The target is a DUF4476 domain-containing protein from Flavobacteriaceae, and the sequence shown may be a single domain of it. The binder is a 116-residue nanobody (VHH).

Target sequence: MKLTNDQFEASAYIFEKANGNKKTEYEEELIAESGLAELKPNELKIQIINGLNSGLYSDSNERISAYWTLSKIHDTNLIHDFRKWLKTEFENQEPLAVYQLMIALGNLEEPIFNKNRTGSAFNETELNLRDAENYLKSL

Starting nanobody: QLQLVESGGGLVQAGGSLRLSCTASGSTAYMGWFRQGPGKEREFVAVIIVKTGRTYYVDSVKGRFTISRDNAKNTLYLQMNSLKSEDTAVYYCAATRSIDHAGLYWGKGTRVTVSS

Structure prediction before any mutation:
């Protein structure tokens, strides 16, 4: 099933809640309205992964939302998946999707950024692509 | 879904000024402007970090363009002074919803034509 933007946001809150993070009244309301509240978090994770791997999300903003949502799990078992998707997004010259995956990997303590960088979506595109390429070559 | 509505484009003589506006339908973390000139790729122009007010500009517009935001109206502005023919482009408002979410939402664009 293809997730909407609101369902990706709700999924991120579901994953954060599963990790013990308190949610605001707004965030709980979004979870409740999403139709996803009855899914086990692991089932939701698998559904999102399968959607990405089957090419269900042709729009880069949809894939960015999926990567962002999955990153909220903080699951080191996803490092292999994030690396695979990073390679694909880099080859397809999708700098915002590349940057989102760099954030996801960095949150899992991967050495994705050059140590003197904080990264930026708007004005550091070339540096993001360079560091993503260097990371991928180092694997 | 976040919506961005631009206005203020038009025809202006070289050396003139124009002010673009963009109203967002919800909360944003970064807001900015991109532009696409004839036969060119879309390029970054300016961005403001909503929470801090910090701004960044492409070098070709520094000192001529000013990005600003009205927090109460959730409206982004681009004041364009000393316009040049190379500023002719479709200007797109762009935004992110959060600091850690790289996805851009785009407006439909507003055309700016600078004539000599």
């Amino acid at each position: 099933m293809k997730l909407t933007n609101d369902q990706f946001e709700a999924s991120a809150y579901i994953f954060e809640k599963a990790n013990g993070n308190k949610k605001t009244e707004y965030e709980e309301e979004l979870i409740a309205e999403s139709g996803l509240a009855e899914l086990k978090p692991n089932e939701l994770k698998i559904q999102i992964i399968n959607g990405l791997n089957s090419g269900l999300y042709s729009d880069s903003n949809e894939r960015i939302s999926a990567y962002w949502t999955l990153s909220k799990i903080h699951d080191t078992n996803l490092i292999h998946d994030f690396r695979k998707w990073l390679k694909t997004e880099f080859e397809n010259q999708e700098p915002l999707a590349v940057y989102q995956l760099m954030i996801a990997l960095g949150n899992l303590e991967e050495p994705i950024f050059n140590k003197n960088r904080t990264g930026s979506a708007f004005n550091e595109t070339e540096l993001n692509l360079r560091d993503a390429e260097n990371y991928l070559k180092s694997l | 879904q976040l919506q961005l509505v631009e206005s203020g484009g038009g025809l202006v003589q070289a050396g003139g000024s124009l002010r673009l506006s963009c109203t967002a339908s919800g909360s944003t973390a970064y807001m900015g402007w991109f532009r696409q000139g004839p036969g060119k790729e879309r390029e970054f122009v300016a961005v403001i970090i909503v929470k801090t007010g910090r701004t960044y500009y492409v070098d070709s517009v520094k000192g001529r363009f000013t990005i600003s935001r009205d927090n109460a109206k959730n409206t982004l502005y681009l004041q364009m002074n000393s316009l040049k023919s190379e500023d002719t482009a479709v200007y797109y408002c762009a935004a992110t919803r959060s600091i850690d979410h790289a996805g851009l939402y785009w407006g439909k664009g507003t055309r700016v034509t600078v004539s000599s």

The target site is largely helical, including N5, E9, Y13, N61, S65, W68, K72 and Q100, and extends to a loop bearing A121, F122 and N123. Numbering is sequential along each chain and follows no antibody scheme. All structures here are computed, so every effect on binding is a prediction rather than a measurement. Each round modifies the reference, the best design so far, and is compared with it.

## Round 1: H101S

H101S is expected to reduce affinity greatly relative to the starting design. The histidine lies against target I64, S65 and W68 and hydrogen-bonds to S65. The variant cannot be placed reliably, perhaps because serine fills too little of this space.

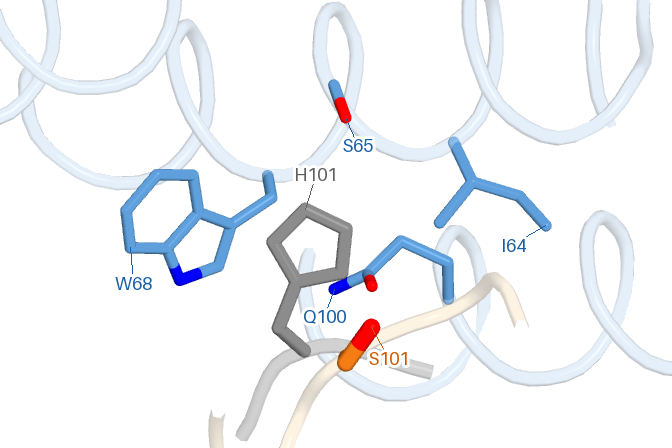
H101S overlaid on the reference pose, with the old side chain gray, the new one orange, and target I64, S65, W68 and Q100 blue. The close-ups each come from a single predicted structure, whose polar contacts are dashed; the description keeps to bonds found in a majority of the models.

## Round 2: D100Q

With D100Q, affinity is expected to fall. The aspartate forms a salt bridge with target K72 and hydrogen-bonds to W68, while its backbone bonds to target Q100. Glutamine is longer and uncharged, which probably weakens this network, although its pose is uncertain.

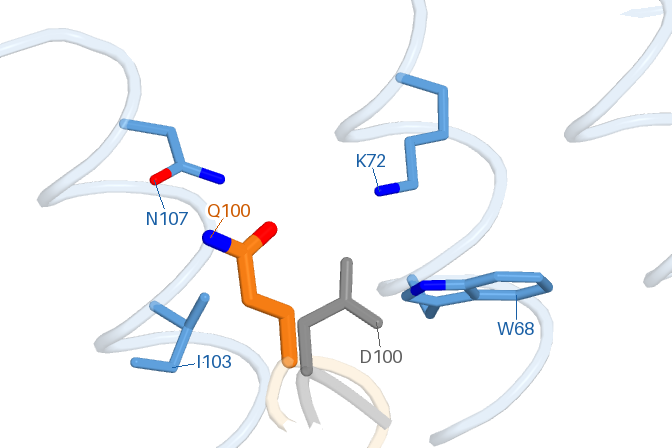
D100Q beside target W68, K72, I103 and N107.

## Round 3: L104Q

L104Q is expected to leave affinity about the same, so the reference stands. Leucine rests on target L96 and F122 and makes a backbone hydrogen bond to N61, whereas glutamine only grazes A121. The contacts do not explain why this loss is tolerated.

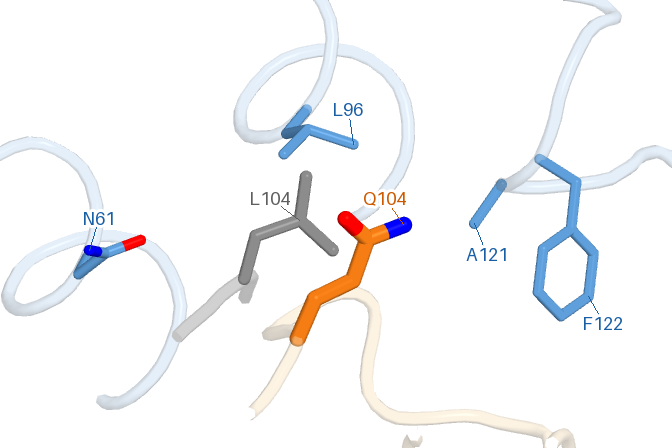
L104Q among target N61, L96, A121 and F122.

## Round 4: H101Y+Y105L

H101Y+Y105L is expected to reduce affinity sharply, and no dependable binding geometry emerges. Binder Y105 only brushes target N5, so a bulkier ring in place of the well-packed histidine is the likelier cause, but the two effects cannot be separated.

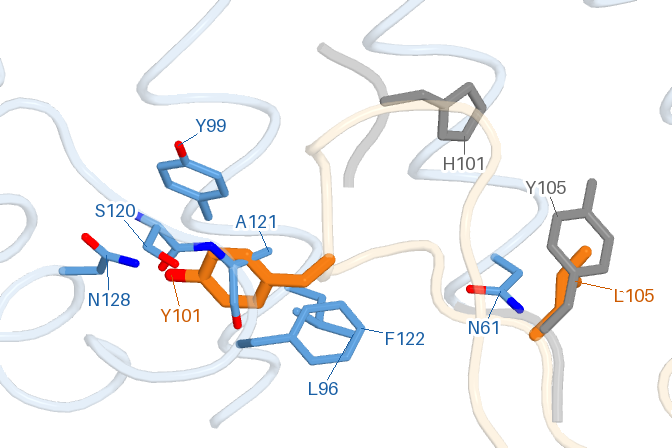
H101Y+Y105L overlaid on the reference pose, with target residues including N61, L96, Y99 and F122.

## Round 5: G103R

G103R is expected to enhance affinity greatly, and the variant becomes the reference. Glycine hardly reaches target N61, I64 and Q100. Arginine lies along target N5 and N61 and hydrogen-bonds to N5, suggesting that a long polar side chain engages otherwise unused surface. Elsewhere, binder Q1 gains a hydrogen bond to target D6, and binder H101 loses its packing against target I64.

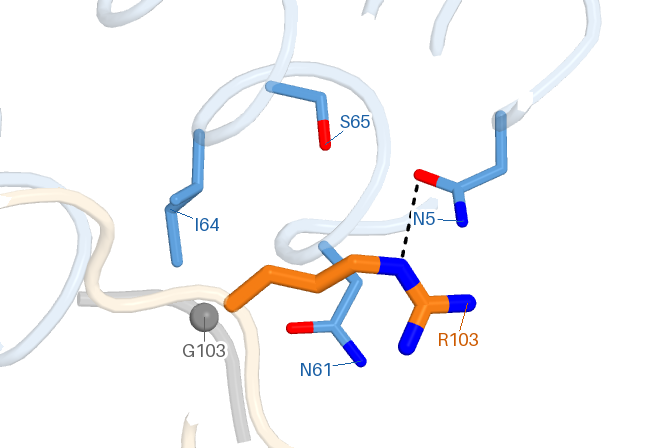
G103R beside target N5, N61, I64 and S65.

## Round 6: H101F+A102I

A large reduction in affinity is expected from H101F+A102I. Phenylalanine cannot reproduce the histidine's hydrogen bond to target S65, and isoleucine may crowd the spot where alanine meets target Y99 and bonds through its backbone to Q100. The pose is unresolved, and neither replacement can be blamed alone.

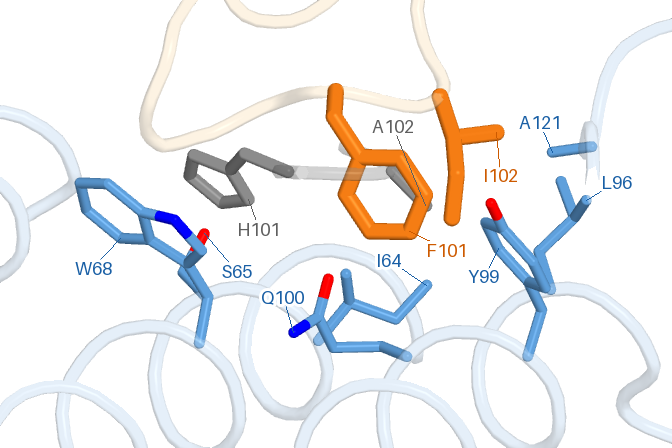
H101F+A102I with target residues including S65, W68, Y99 and Q100.

## Round 7: S98Y+H101S

S98Y+H101S is expected to enhance affinity, and both replacements enter the reference. Binder S98 has no stable target contact, whereas tyrosine hydrogen-bonds to target E9 and Y13 and packs against E9 and W68. Serine at 101 keeps contact with target W68 but gives up S65. Binder A102 gains packing against target L96 and Q100, while binder Y56 loses its packing against target N123.

Because H101S alone is strongly unfavorable in round 1, the tyrosine plausibly drives the gain, perhaps with serine making room beside W68. However, S98Y is not tested alone, and the background now includes G103R.

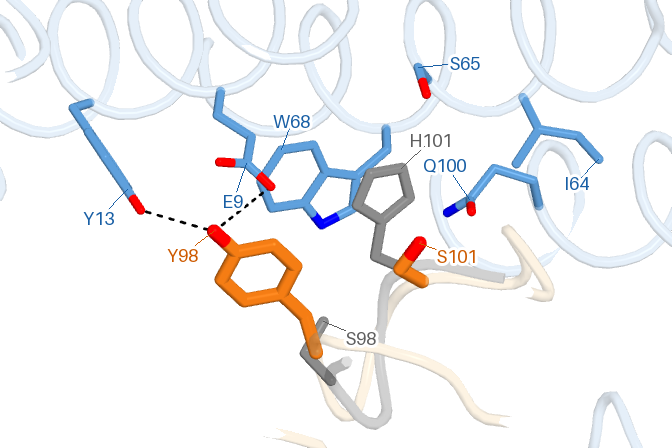
S98Y+H101S with target E9, Y13, I64, S65, W68 and Q100.

## Round 8: Y30R

Y30R is expected to reduce affinity severely. The tyrosine is one of several binder residues surrounding target F122. A charged side chain probably suits this nonpolar ring poorly, and the variant has no trustworthy placement.

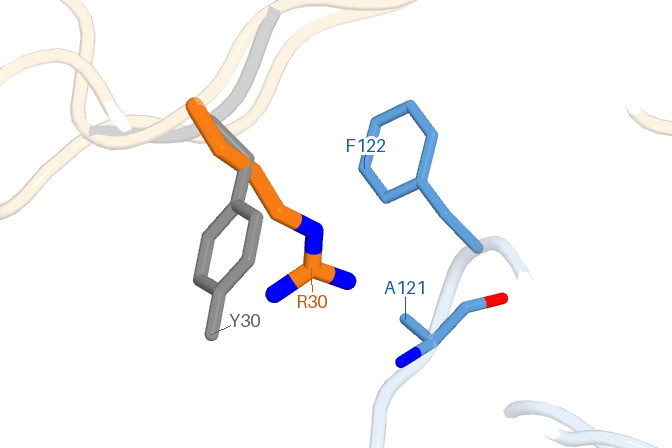
Y30R overlaid on the reference pose, near target A121 and F122.

## Round 9: D100F

For D100F, a steep fall in affinity is expected. Phenylalanine keeps the backbone bond to target Q100 and meets target I103, but forfeits the K72 salt bridge and the W68 hydrogen bond. Binder Y98 and S101 also lose packing against target E9 and W68, respectively. Together with D100Q, this suggests that the position needs a short, negatively charged side chain.

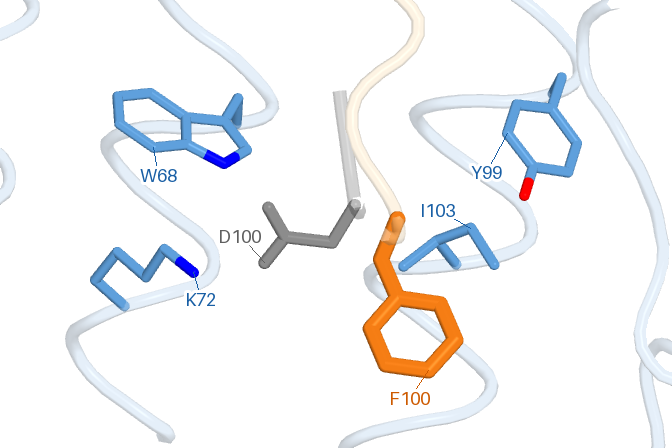
D100F beside target W68, K72, Y99 and I103.

## Round 10: Y98I

Y98I is expected to reduce affinity greatly. Isoleucine has neither a hydroxyl to offer target E9 and Y13 nor an aromatic ring to set against W68. Although the variant's pose is uncertain, this single replacement supports the importance of the tyrosine.

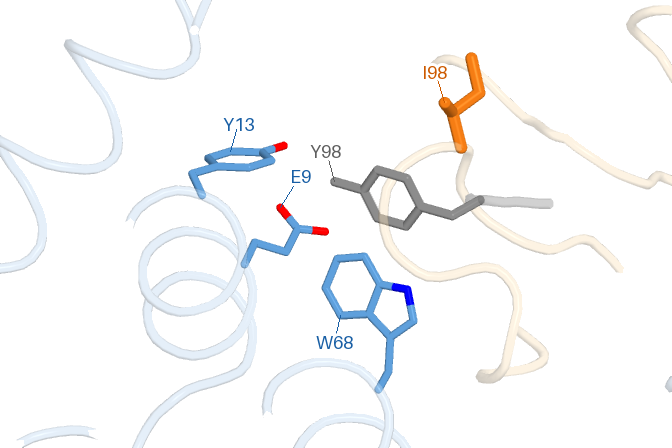
Y98I overlaid on the reference pose, near target E9, Y13 and W68.

## Round 11: Y30R+I99L

Y30R+I99L is expected to bring a large loss of affinity, with no reliable pose. Binder I99 has no persistent target contact, while Y30 rests on target F122. Y30R alone is enough for such a loss in round 8, so the effect of I99L remains unknown.

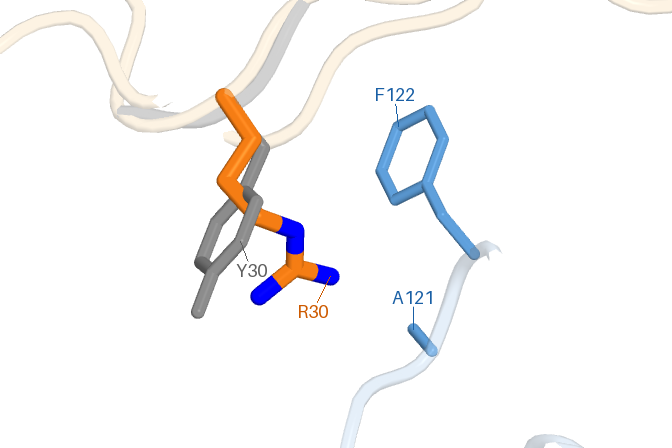
Y30R overlaid on the reference pose, beside target A121 and F122.

## Round 12: Y30R+D100N

Affinity is expected to drop sharply with Y30R+D100N. The pair removes both a ring that meets target F122 and the charge that pairs with target K72, and the complex is poorly defined. The known penalty of Y30R masks any separate cost of asparagine.

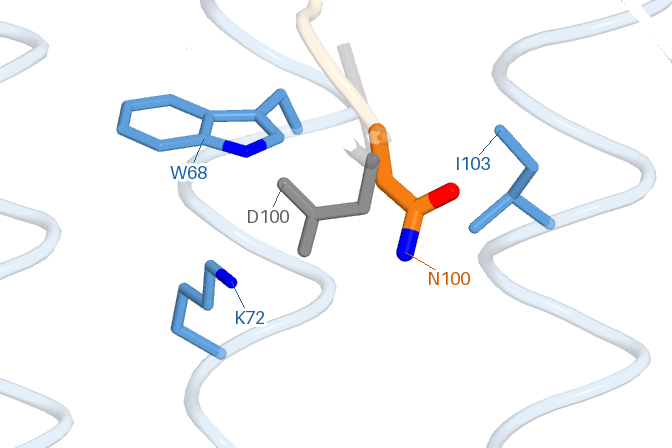
D100N overlaid on the reference pose, near target W68, K72 and I103.

## Round 13: Y56Q

Y56Q is expected to enhance affinity and is carried into the reference. The tyrosine only skims target N123, whereas glutamine hydrogen-bonds to it, plausibly because a flexible amide pairs readily with another amide. Binder L104 also gains contact with target A121. The bond from binder Q1 to target D6 is lost, as is the packing of binder A102 against target L96.

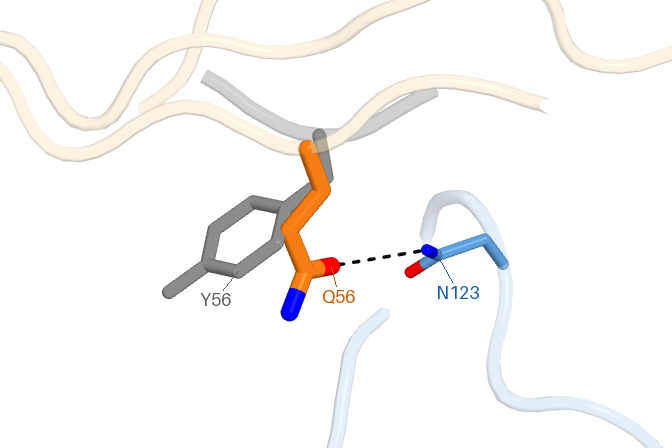
Y56Q beside target N123.

## Round 14: R103K

Little change in affinity is expected from R103K, and the reference keeps arginine. Both side chains hydrogen-bond to target N5 and S65, which may explain their equivalence. Lysine lacks the packing against target N61, and binder S101 loses its packing against target W68, apparently at little cost.

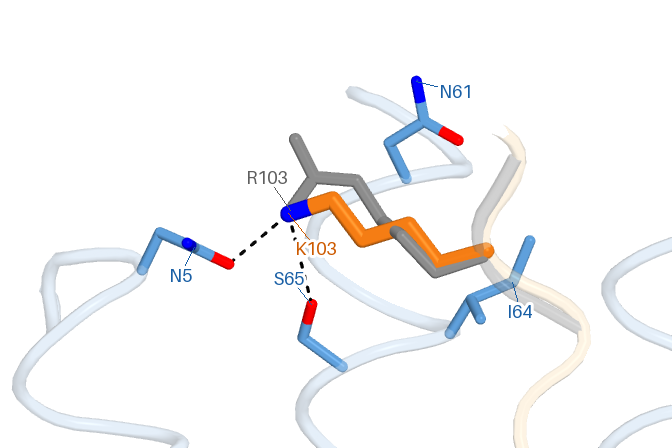
R103K beside target N5, N61, I64 and S65.

## Round 15: S101N

S101N is expected to reduce affinity greatly. Serine sits against target W68, and the asparagine variant finds no convincing pose. Crowding in the presence of binder Y98 is possible, but size alone is no explanation, since the larger histidine is favored over serine in the starting design.

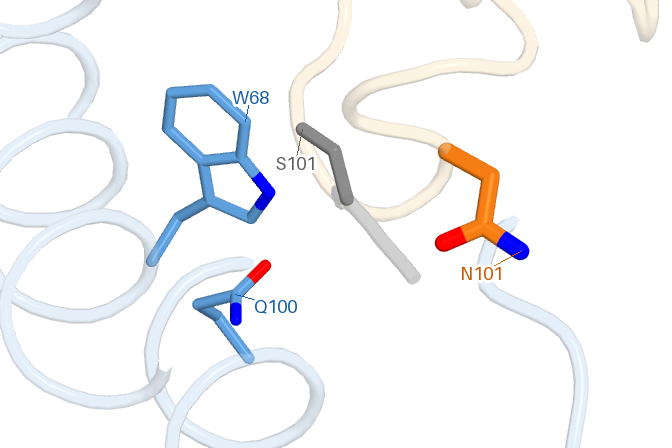
S101N overlaid on the reference pose, near target W68 and Q100.

## The resulting design

The best design overall is the reference from round 13, G103R+S98Y+H101S+Y56Q. These replacements together are expected to enhance affinity greatly over the start, and the interface is modelled with confidence.

Final nanobody: QLQLVESGGGLVQAGGSLRLSCTASGSTAYMGWFRQGPGKEREFVAVIIVKTGRTQYVDSVKGRFTISRDNAKNTLYLQMNSLKSEDTAVYYCAATRYIDSARLYWGKGTRVTVSS

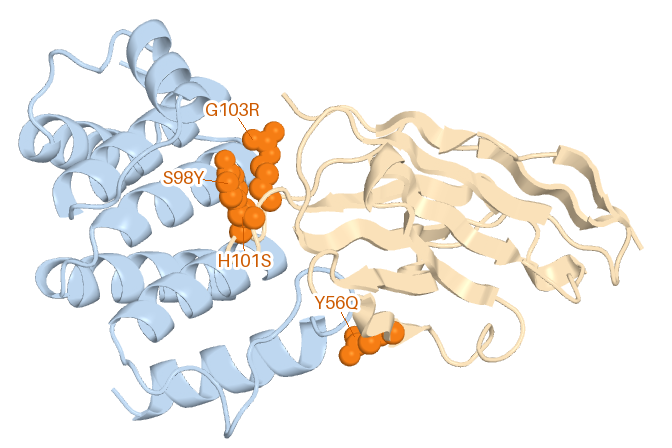
The whole final complex, with the target pale blue, the binder pale orange, and side chains that differ from the start as orange spheres.

At the target loop, the predictions favor an aromatic and nonpolar enclosure for F122, supplied by binder Y30, F34, F44, V47, A94 and L104, although position 104 tolerates glutamine in the starting design. They also favor glutamine at binder position 56 as a hydrogen-bond partner for target N123.

Along the helices, the favored binder pairs R97 with target E9, sets a tyrosine at 98 against target Y13 and W68, and offers an aspartate at 100 to target K72 and W68. It keeps a small alanine at 102 against target Y99 and Q100, and uses a long basic side chain at 103, arginine or lysine, to reach target N5 and S65. Binder position 101 appears to depend on context, with histidine preferred at the start and serine accepted alongside Y98.

The predictions disfavor arginine at binder position 30, isoleucine at 98, glutamine or phenylalanine at 100, and asparagine at 101. Tyrosine or phenylalanine at 101 also looks unfavorable, though each is tested only with a second replacement.